The target is an acyl carrier protein from the bacterial order Hyphomicrobiales, or possibly one domain of it. The site of interest is a mostly helical surface with aromatic, aliphatic, polar and charged side chains.

Target sequence: MGLANLTESQTDREPAQNQPAILTGALLAVFAGHSRVMDKIREFIEEQFLIEFDESFPETSDLFKEGVMDSFGYIQLIRFLEKEFDIKFTEQEITGGVMVSLTQIEQAVQRKVAARAS

The binder is a nanobody of 125 residues, with three binding loops called CDR1, CDR2 and CDR3.

Starting design: QVQLVETGGGLVQPGGSLRLSCTASGFISKLSSLNWVRQAPGKGLEWLSGILLIGGGKYYADSVKGRFTISRDNAKNTLYLQMNSLQPDDTAVYFCAKGPDLNPDFPDPDAFDIWGQGTQVTVSS

The two are predicted to dock like this:
Amino acid sequence: MGLANLTESQTDREPAQNQPAILTGALLAVFAGHSRVMDKIREFIEEQFLIEFDESFPETSDLFKEGVMDSFGYIQLIRFLEKEFDIKFTEQEITGGVMVSLTQIEQAVQRKVAARAS
Amino acid sequence: QVQLVETGGGLVQPGGSLRLSCTASGFISKLSSLNWVRQAPGKGLEWLSGILLIGGGKYYADSVKGRFTISRDNAKNTLYLQMNSLQPDDTAVYFCAKGPDLNPDFPDPDAFDIWGQGTQVTVSS
Repeated sequence: MGLANLTESQTDREPAQNQPAILTGALLAVFAGHSRVMDKIREFIEEQFLIEFDESFPETSDLFKEGVMDSFGYIQLIRFLEKEFDIKFTEQEITGGVMVSLTQIEQAVQRKVAARAS
Repeated sequence: QVQLVETGGGLVQPGGSLRLSCTASGFISKLSSLNWVRQAPGKGLEWLSGILLIGGGKYYADSVKGRFTISRDNAKNTLYLQMNSLQPDDTAVYFCAKGPDLNPDFPDPDAFDIWGQGTQVTVSS
């Protein structure tokens, strides 16, 4: 029964710690940058809309359907994202219903940051 | 090129009503706002009301809240201002104006980038 005990505890909490020996400098920079992007977006949303993401309000929650964010707040969020991360969303990306949760917003930001390469 | 044209101004007695229309020619982004602004004789520009095209949120200056109603007919590409209980102080040239994309700063008419030519409303007995 040792394998069952290891999978519950170690895999959930240890993946990053078990990976440092195989990470390159470029991979470490990508991993650190990803975490920083999510944290900045979460902080803005929690402060702007006076909410806290937790077990009862997960990061996958639809901010419009939950009544947390209206169109005015959404436009302010888009302006923050474009300025903070030096990116530009298209009108279709903004109006297409693909950025309504923290997880979707973070994914959209990451795609735009990756596409910005000079 | 987007153009805005206001109609529906005129002379009305105190307590009366008017409905102003603003017809847009050309494409207006859903990321924009459409606004009503007035300029009374010898006065500066006063923002009255605005609508966010995304989501349709409607906003009013305290001076007209309860008397004026903004609305939009997307099929006709037309913005409306229903003005009730008009008083002599409402006498002004009324403008329709478009805000820049992703800038919902409604109280600042200096931020608006496309303006109509205006329509005169005169409230007098």

Residues are numbered sequentially along each chain, not by an antibody scheme. Every structure and every change in binding here is a computer prediction, not a laboratory measurement.

Each round makes a mutation in the working design, the best one so far, and is compared with it. At the outset the model cannot place the nanobody reliably on the target, so we begin without trustworthy contacts.

## Round 1: I54T

The binder's Ile54 sits in CDR2, with no known partner. What happens if it becomes threonine, similarly branched but smaller and polar?

Result: Predicted affinity decreases, and Ile54 stays. The variant has no reliable placement either, so contacts cannot tell us why.

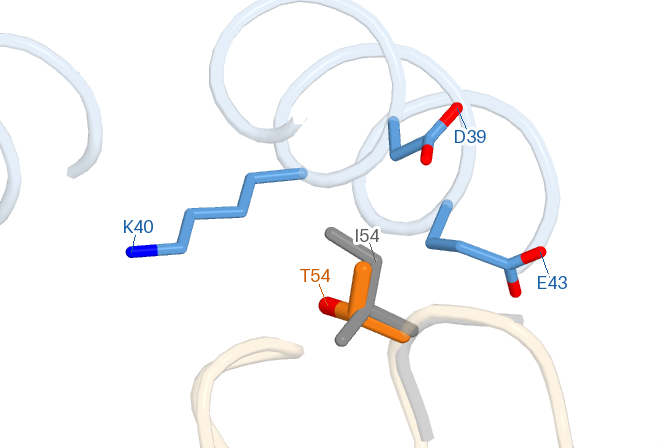
I54T near target Asp39, Lys40 and Glu43, with the old side chain in gray, the new one in orange and target residues in blue. Throughout, dashed lines are the polar contacts of just the one model drawn; only those that persist from model to model count as bonds in the text.

## Round 2: I54M

Methionine keeps the same position hydrophobic but replaces the branch with a flexible chain. How does that compare with isoleucine?

Result: The modelled interaction gets weaker, and the docking remains uncertain. Hydrophobic character alone may not be enough here.

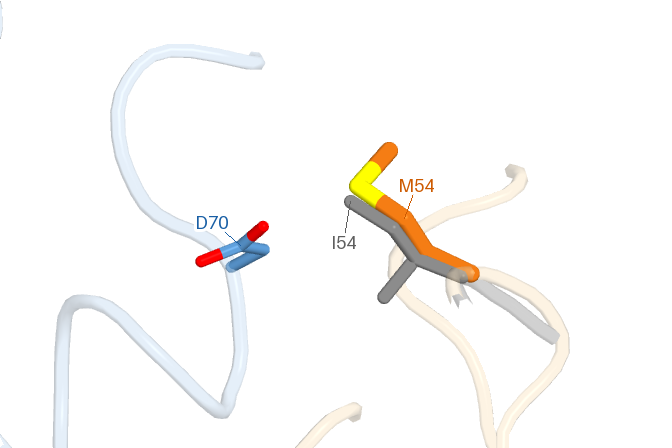
I54M, shown with target Asp70.

## Round 3: L31R

In CDR1, the binder's Leu31 also lacks an established partner. What does a long, positively charged arginine do in its place?

Result: This is a predicted loss, so leucine is kept. There is no dependable complex from which to read a cause.

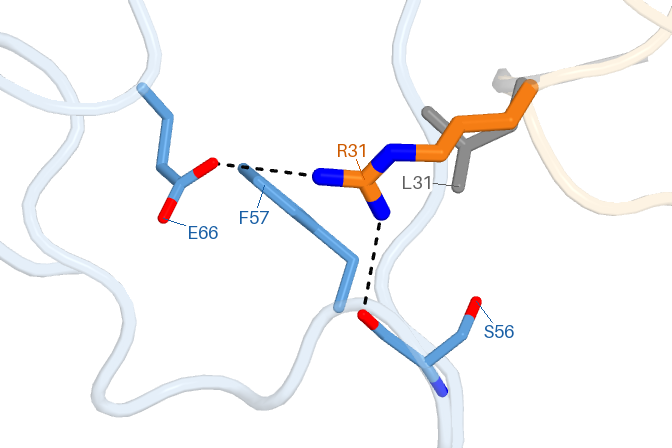
L31R beside target Ser56, Phe57 and Glu66.

## Round 4: I54F

Back in CDR2, Ile54 becomes phenylalanine. What should we expect from a larger, flat aromatic side chain?

Result: Predicted affinity falls. The nanobody still finds no settled position, leaving the loss unexplained.

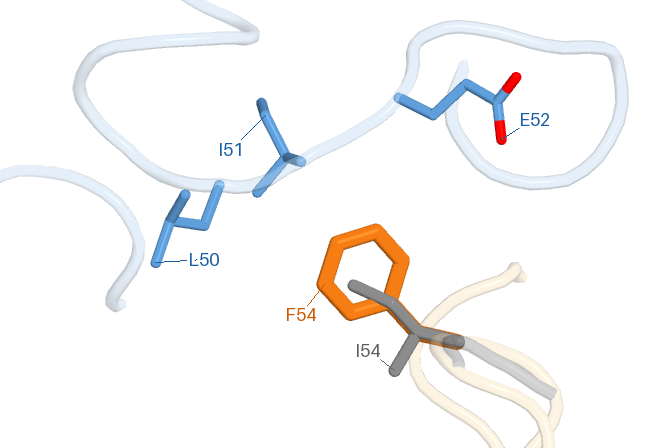
I54F with target Leu50, Ile51 and Glu52.

## Round 5: F27V

The binder's Phe27 lies early in CDR1, its contacts unknown. What follows when its ring gives way to a small valine?

Result: A weaker modelled interaction follows, and Phe27 stays. The ring might support the loop's shape, but the uncertain placement offers no evidence.

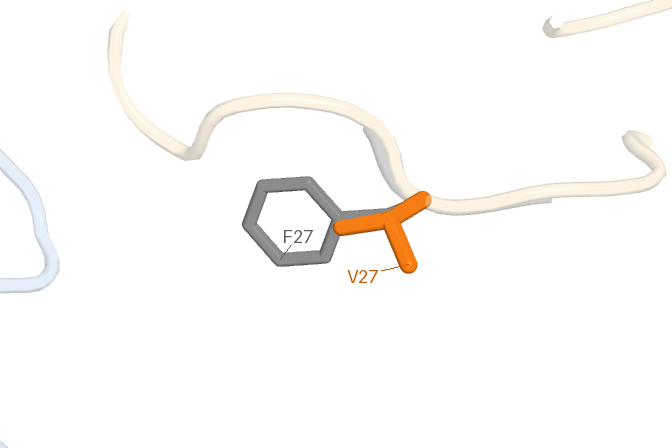
F27V, with no target residue close enough to draw.

## Round 6: I54G

Glycine removes the side chain of the binder's Ile54 and frees its backbone. Does that help or hinder?

Result: It brings a predicted loss, again without a reliable complex. Isoleucine has now outperformed smaller, larger and more flexible replacements, which suggests that its shape matters.

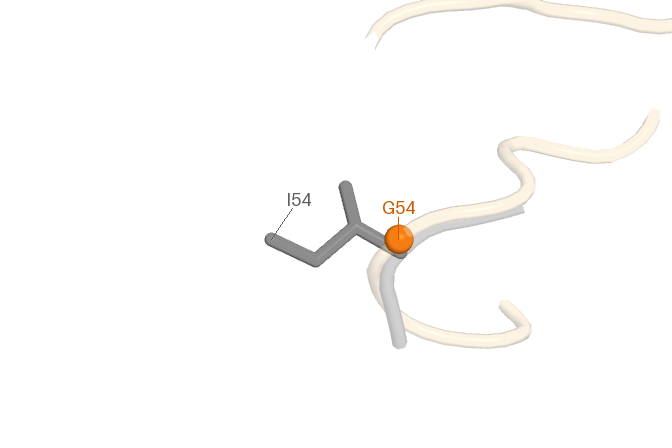
I54G, with no target residue within drawing range.

## Round 7: L31Y

Suppose the binder's Leu31 becomes tyrosine. How does CDR1 respond to an aromatic ring tipped with a hydroxyl?

Result: The modelled interaction weakens, and the binding position stays unresolved. Leucine is preferred to both tyrosine and arginine, for reasons we cannot see.

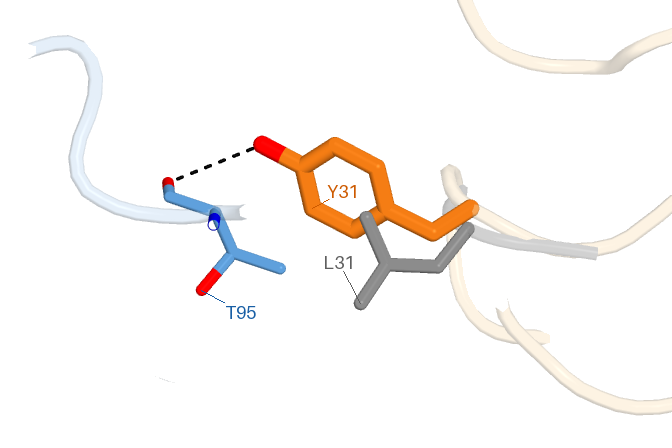
L31Y near target Thr95.

## Round 8: S29D

The binder's Ser29 is a small polar residue in CDR1 with no assigned contact. What if aspartate puts a negative charge there?

Result: Predicted affinity goes down, so serine remains. No trustworthy contacts emerge to account for it.

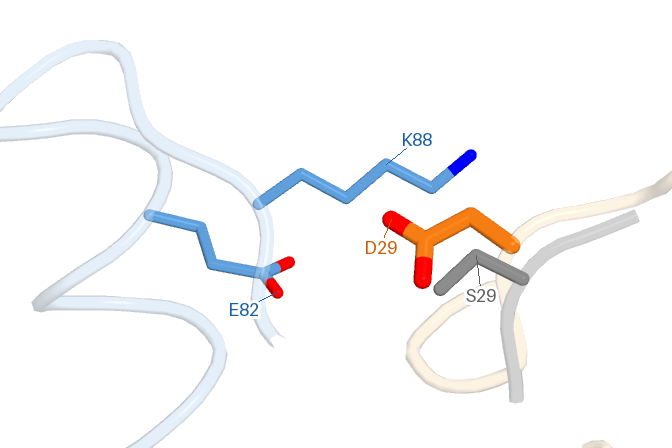
S29D alongside target Glu82 and Lys88.

## Round 9: F106I

In CDR3, the binder's Phe106 has no identified partner. How does isoleucine fare, hydrophobic but without a ring?

Result: The exchange is a predicted loss, with docking too uncertain to explain it. The working design is still the starting sequence.

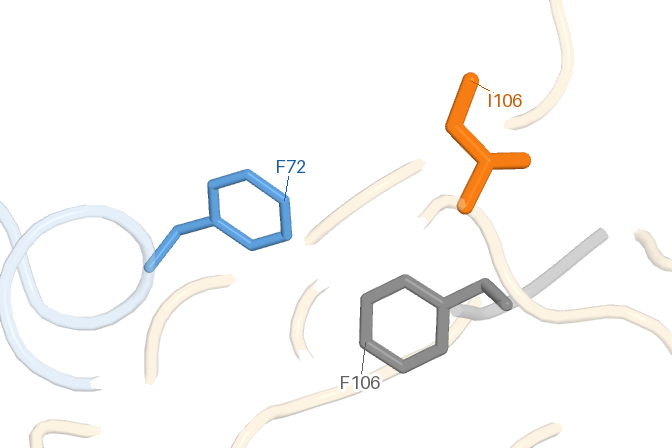
F106I next to target Phe72.

## Round 10: G55L

The binder's Gly55, in CDR2, has no side chain and no known contact. What happens when leucine adds hydrophobic bulk and restricts the backbone?

Result: Predicted affinity increases greatly, and G55L enters the working design. The nanobody now takes a well-defined position, with Leu55 resting against the target's Phe64 and Ser71. Leucine probably supplies a nonpolar anchor that glycine cannot, and it may also steady the loop. We now have modelled contacts to reason from.

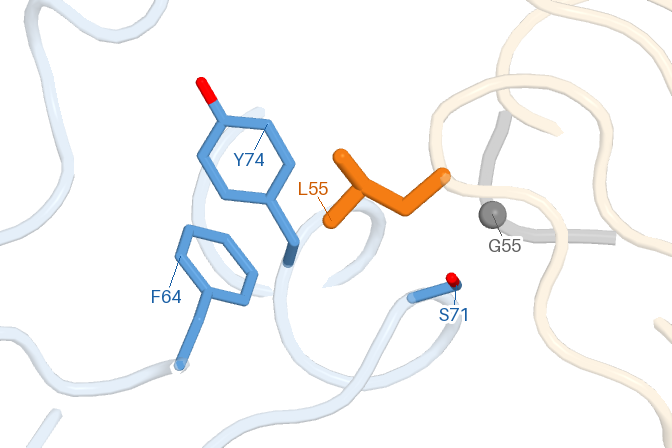
G55L with target Phe64, Ser71 and Tyr74.

## Round 11: F106I

In the new working design, the binder's Phe106 lies against the target's Phe72. What does isoleucine do in this setting?

Result: The modelled interaction gets much weaker, and the nanobody loses its defined placement. Phe106 stays. Isoleucine does worse both with and without Leu55, plausibly because a broad ring meets the target's ring better than a short, branched chain can.

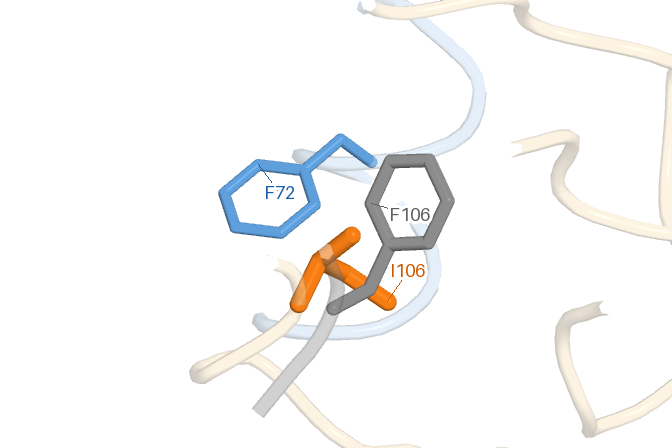
F106I, shown with target Phe72.

## Round 12: F112L

The binder's Phe112, toward the end of CDR3, makes no consistent contact with the target. Does changing it to leucine make a difference?

Result: Yes, a large predicted loss, and the model can no longer settle on a complex. Target contacts do not explain this. One possibility is that the ring braces the base of CDR3 within the nanobody itself.

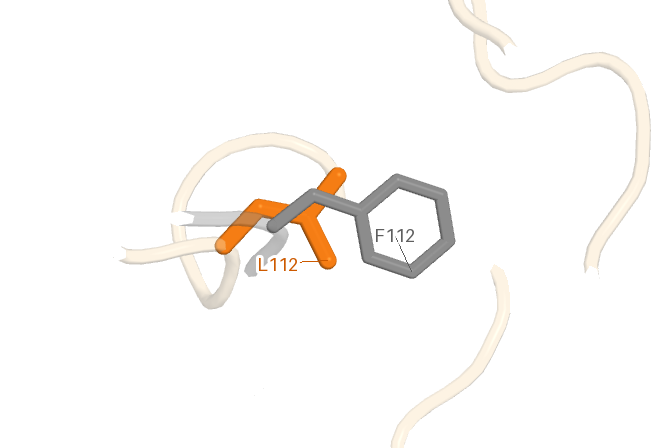
F112L, with no target residue near enough to show.

## Round 13: D101E

Asp101, in the binder's CDR3, likewise has no steady partner on the target. What comes of glutamate, with the same charge and one more methylene group?

Result: Predicted affinity drops sharply and the docking becomes unreliable, so Asp101 is kept. No lost target contact accounts for it. Since the charge is unchanged, the reach of the side chain may matter for the loop's shape.

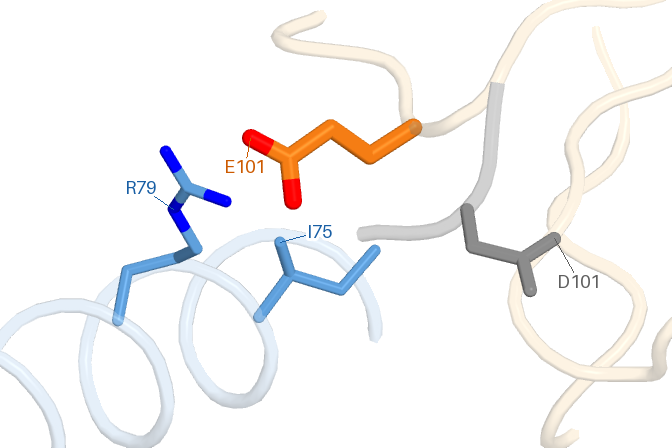
D101E with target Ile75 and Arg79.

## Round 14: N103P

The binder's Asn103, in CDR3, only grazes the target's Phe72 and Ile75. How does the interface respond to proline, whose ring constrains the backbone?

Result: The modelled interaction gets weaker, and Asn103 stays. Several contacts do appear. Pro103 presses on target Ile75 and makes a backbone hydrogen bond to target Gln76, which also bonds to binder Asp105. Binder Leu102 reaches target Ile78.

In CDR2, however, Tyr59 loses its hydrogen bonds to target Asp70 and the backbone of target Phe72, while Ile54 trades its packing against target Ser71 for a backbone hydrogen bond. The cost in CDR2 seems to outweigh the additions in CDR3, a reason to judge a mutation across the whole interface.

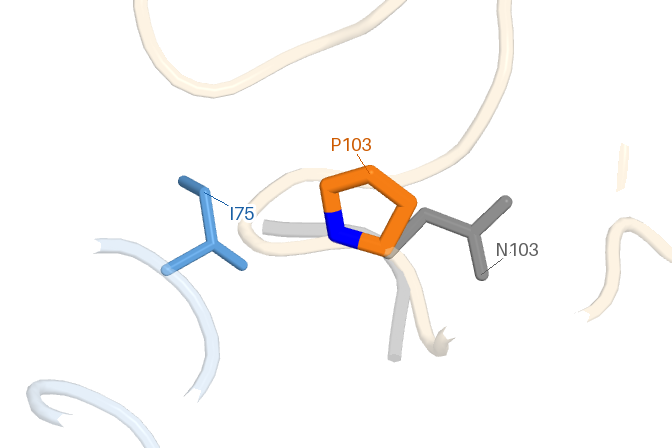
N103P beside target Ile75.

## Round 15: I54F

The binder's Ile54 now nestles among the target's Ser71, Tyr74 and Ile94. With Leu55 next door, what does phenylalanine do here?

Result: The predicted loss is large, and isoleucine is retained. Phe54 touches target Tyr74 and Thr95 but gives up Ser71 and Ile94, and binder Tyr59 loses its hydrogen bond to the backbone of target Phe72. The ring probably fits this space poorly and shifts the loop. A need for isoleucine's particular shape would also fit the earlier results with threonine, methionine and glycine.

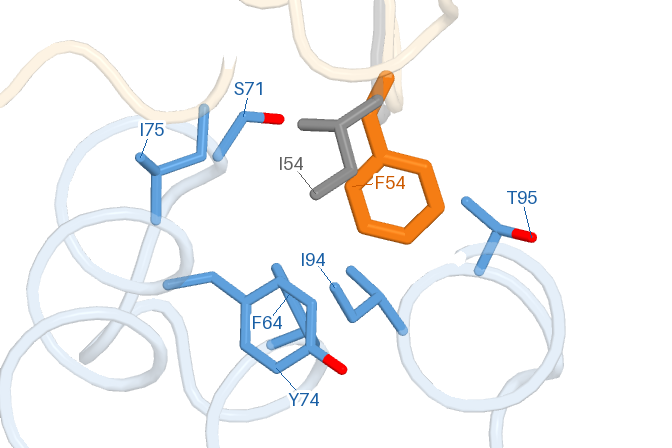
I54F among target Phe64, Ser71, Tyr74, Ile75, Ile94 and Thr95.

## Round 16: L55F

One position along, the binder's Leu55 contacts the target's Phe64 and Ser71. How does phenylalanine compare at this spot?

Result: Predicted affinity is essentially unchanged, and the working design keeps leucine. Phe55 lies against target Phe64 and Tyr74. Meanwhile binder Ile54 loses its packing with target Ser71 and Ile94, and binder Gly57 loses its backbone hydrogen bond to Ser71. The aromatic contacts may roughly repay what the neighbours give up.

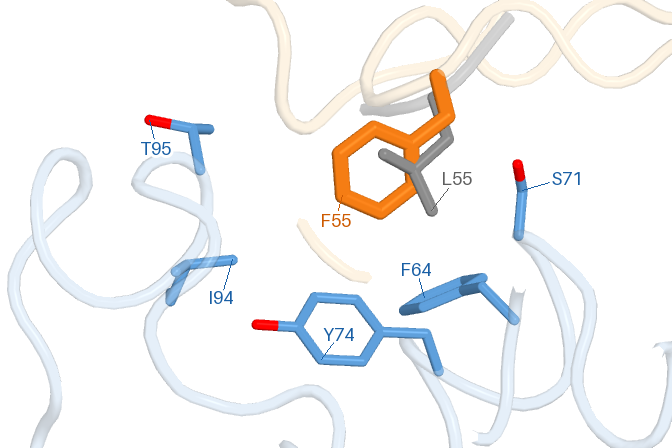
L55F with target Phe64, Ser71, Tyr74, Ile94 and Thr95.

## Round 17: S29K

The binder's Ser29 lightly brushes the target's Glu91. What happens when a long, positive lysine is placed near that negative side chain?

Result: The modelled interaction becomes far weaker, and no reliable placement survives, so serine stays. The contacts give no cause. Since aspartate also did worse here, the position may need a small, uncharged residue, whatever charge lies nearby.

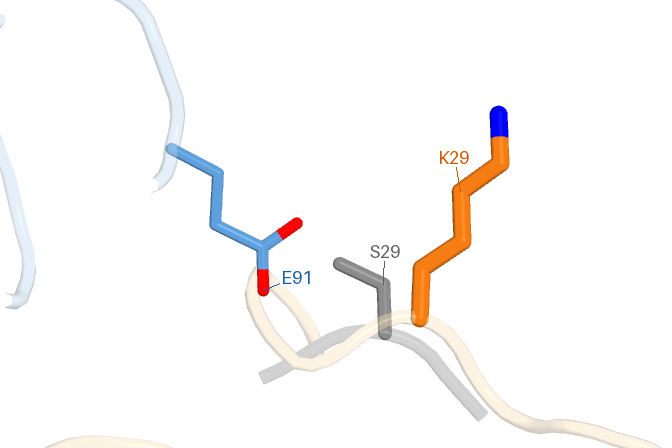
S29K near target Glu91.

## Round 18: P104E

The binder's Pro104, in CDR3, leans on the target's Arg79. What follows when its rigid ring becomes a flexible, negative glutamate?

Result: There is a large predicted gain, and P104E joins the working design. Glu104 keeps the packing against target Arg79 and forms salt bridges with both Arg79 and Lys83. These basic residues lie about one helical turn apart, so a single carboxylate can reach both, which likely drives the gain.

Packing also grows elsewhere: binder Leu55 meets target Tyr74, binder Tyr59 meets target Ser71, and binder Leu102 meets target Ile78. The charge pairing may help seat both loops more closely.

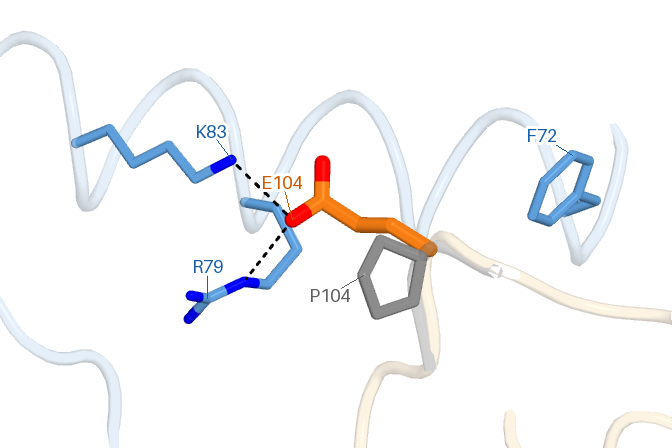
P104E with target Phe72, Arg79 and Lys83.

## What this target wants

The best design overall carries G55L and P104E, and its predicted binding is far stronger than that of the start.

Final design: QVQLVETGGGLVQPGGSLRLSCTASGFISKLSSLNWVRQAPGKGLEWLSGILLILGGKYYADSVKGRFTISRDNAKNTLYLQMNSLQPDDTAVYFCAKGPDLNEDFPDPDAFDIWGQGTQVTVSS

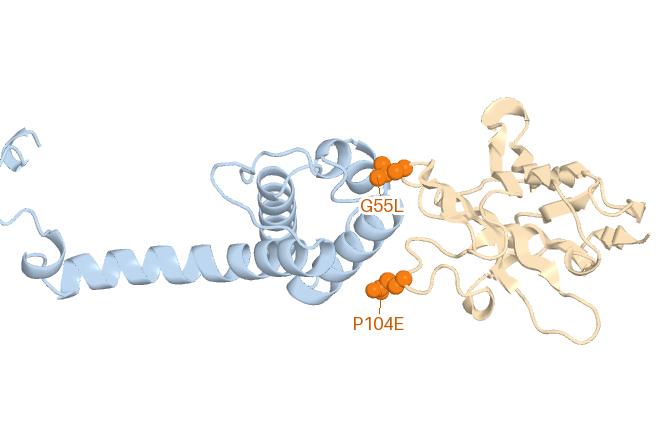
The whole final complex, with the target in pale blue, the binder in pale orange and the side chains changed by G55L and P104E as orange spheres.

The predictions favor a hydrophobic centre with well-placed polar contacts around it. In CDR2, position 55 wants a sizeable nonpolar side chain against target Phe64 and Tyr74, with leucine and phenylalanine doing about equally well. Position 54 is more selective: isoleucine, which fits among target Ser71, Tyr74, Ile75 and Ile94, beats every replacement tried. In CDR3, the predictions favor glutamate at 104, facing target Arg79 and Lys83, and an aromatic ring at 106, against target Phe72.

Other binder residues complete the modelled interface. Leu31 touches target Glu91 and Ile94, and does better than arginine or tyrosine in the starting design. Lys30 rests on target Thr95, Leu52 covers target Ser71, Phe72 and Ile75, and Leu102 spans target Ile75, Ile78, Arg79 and Ile94. Gly57 and Tyr59 supply hydrogen bonds to the target's stretch from Asp70 to Phe72. Apart from Leu31, these residues are untested, so their importance is inferred from contacts alone.

The predictions argue against a charge at binder position 29, proline at 103, and changes that disturb the hydrogen bonds of Tyr59. They also favor keeping Phe27, Asp101 and Phe112: even a residue with no steady hold on the target can be costly to replace.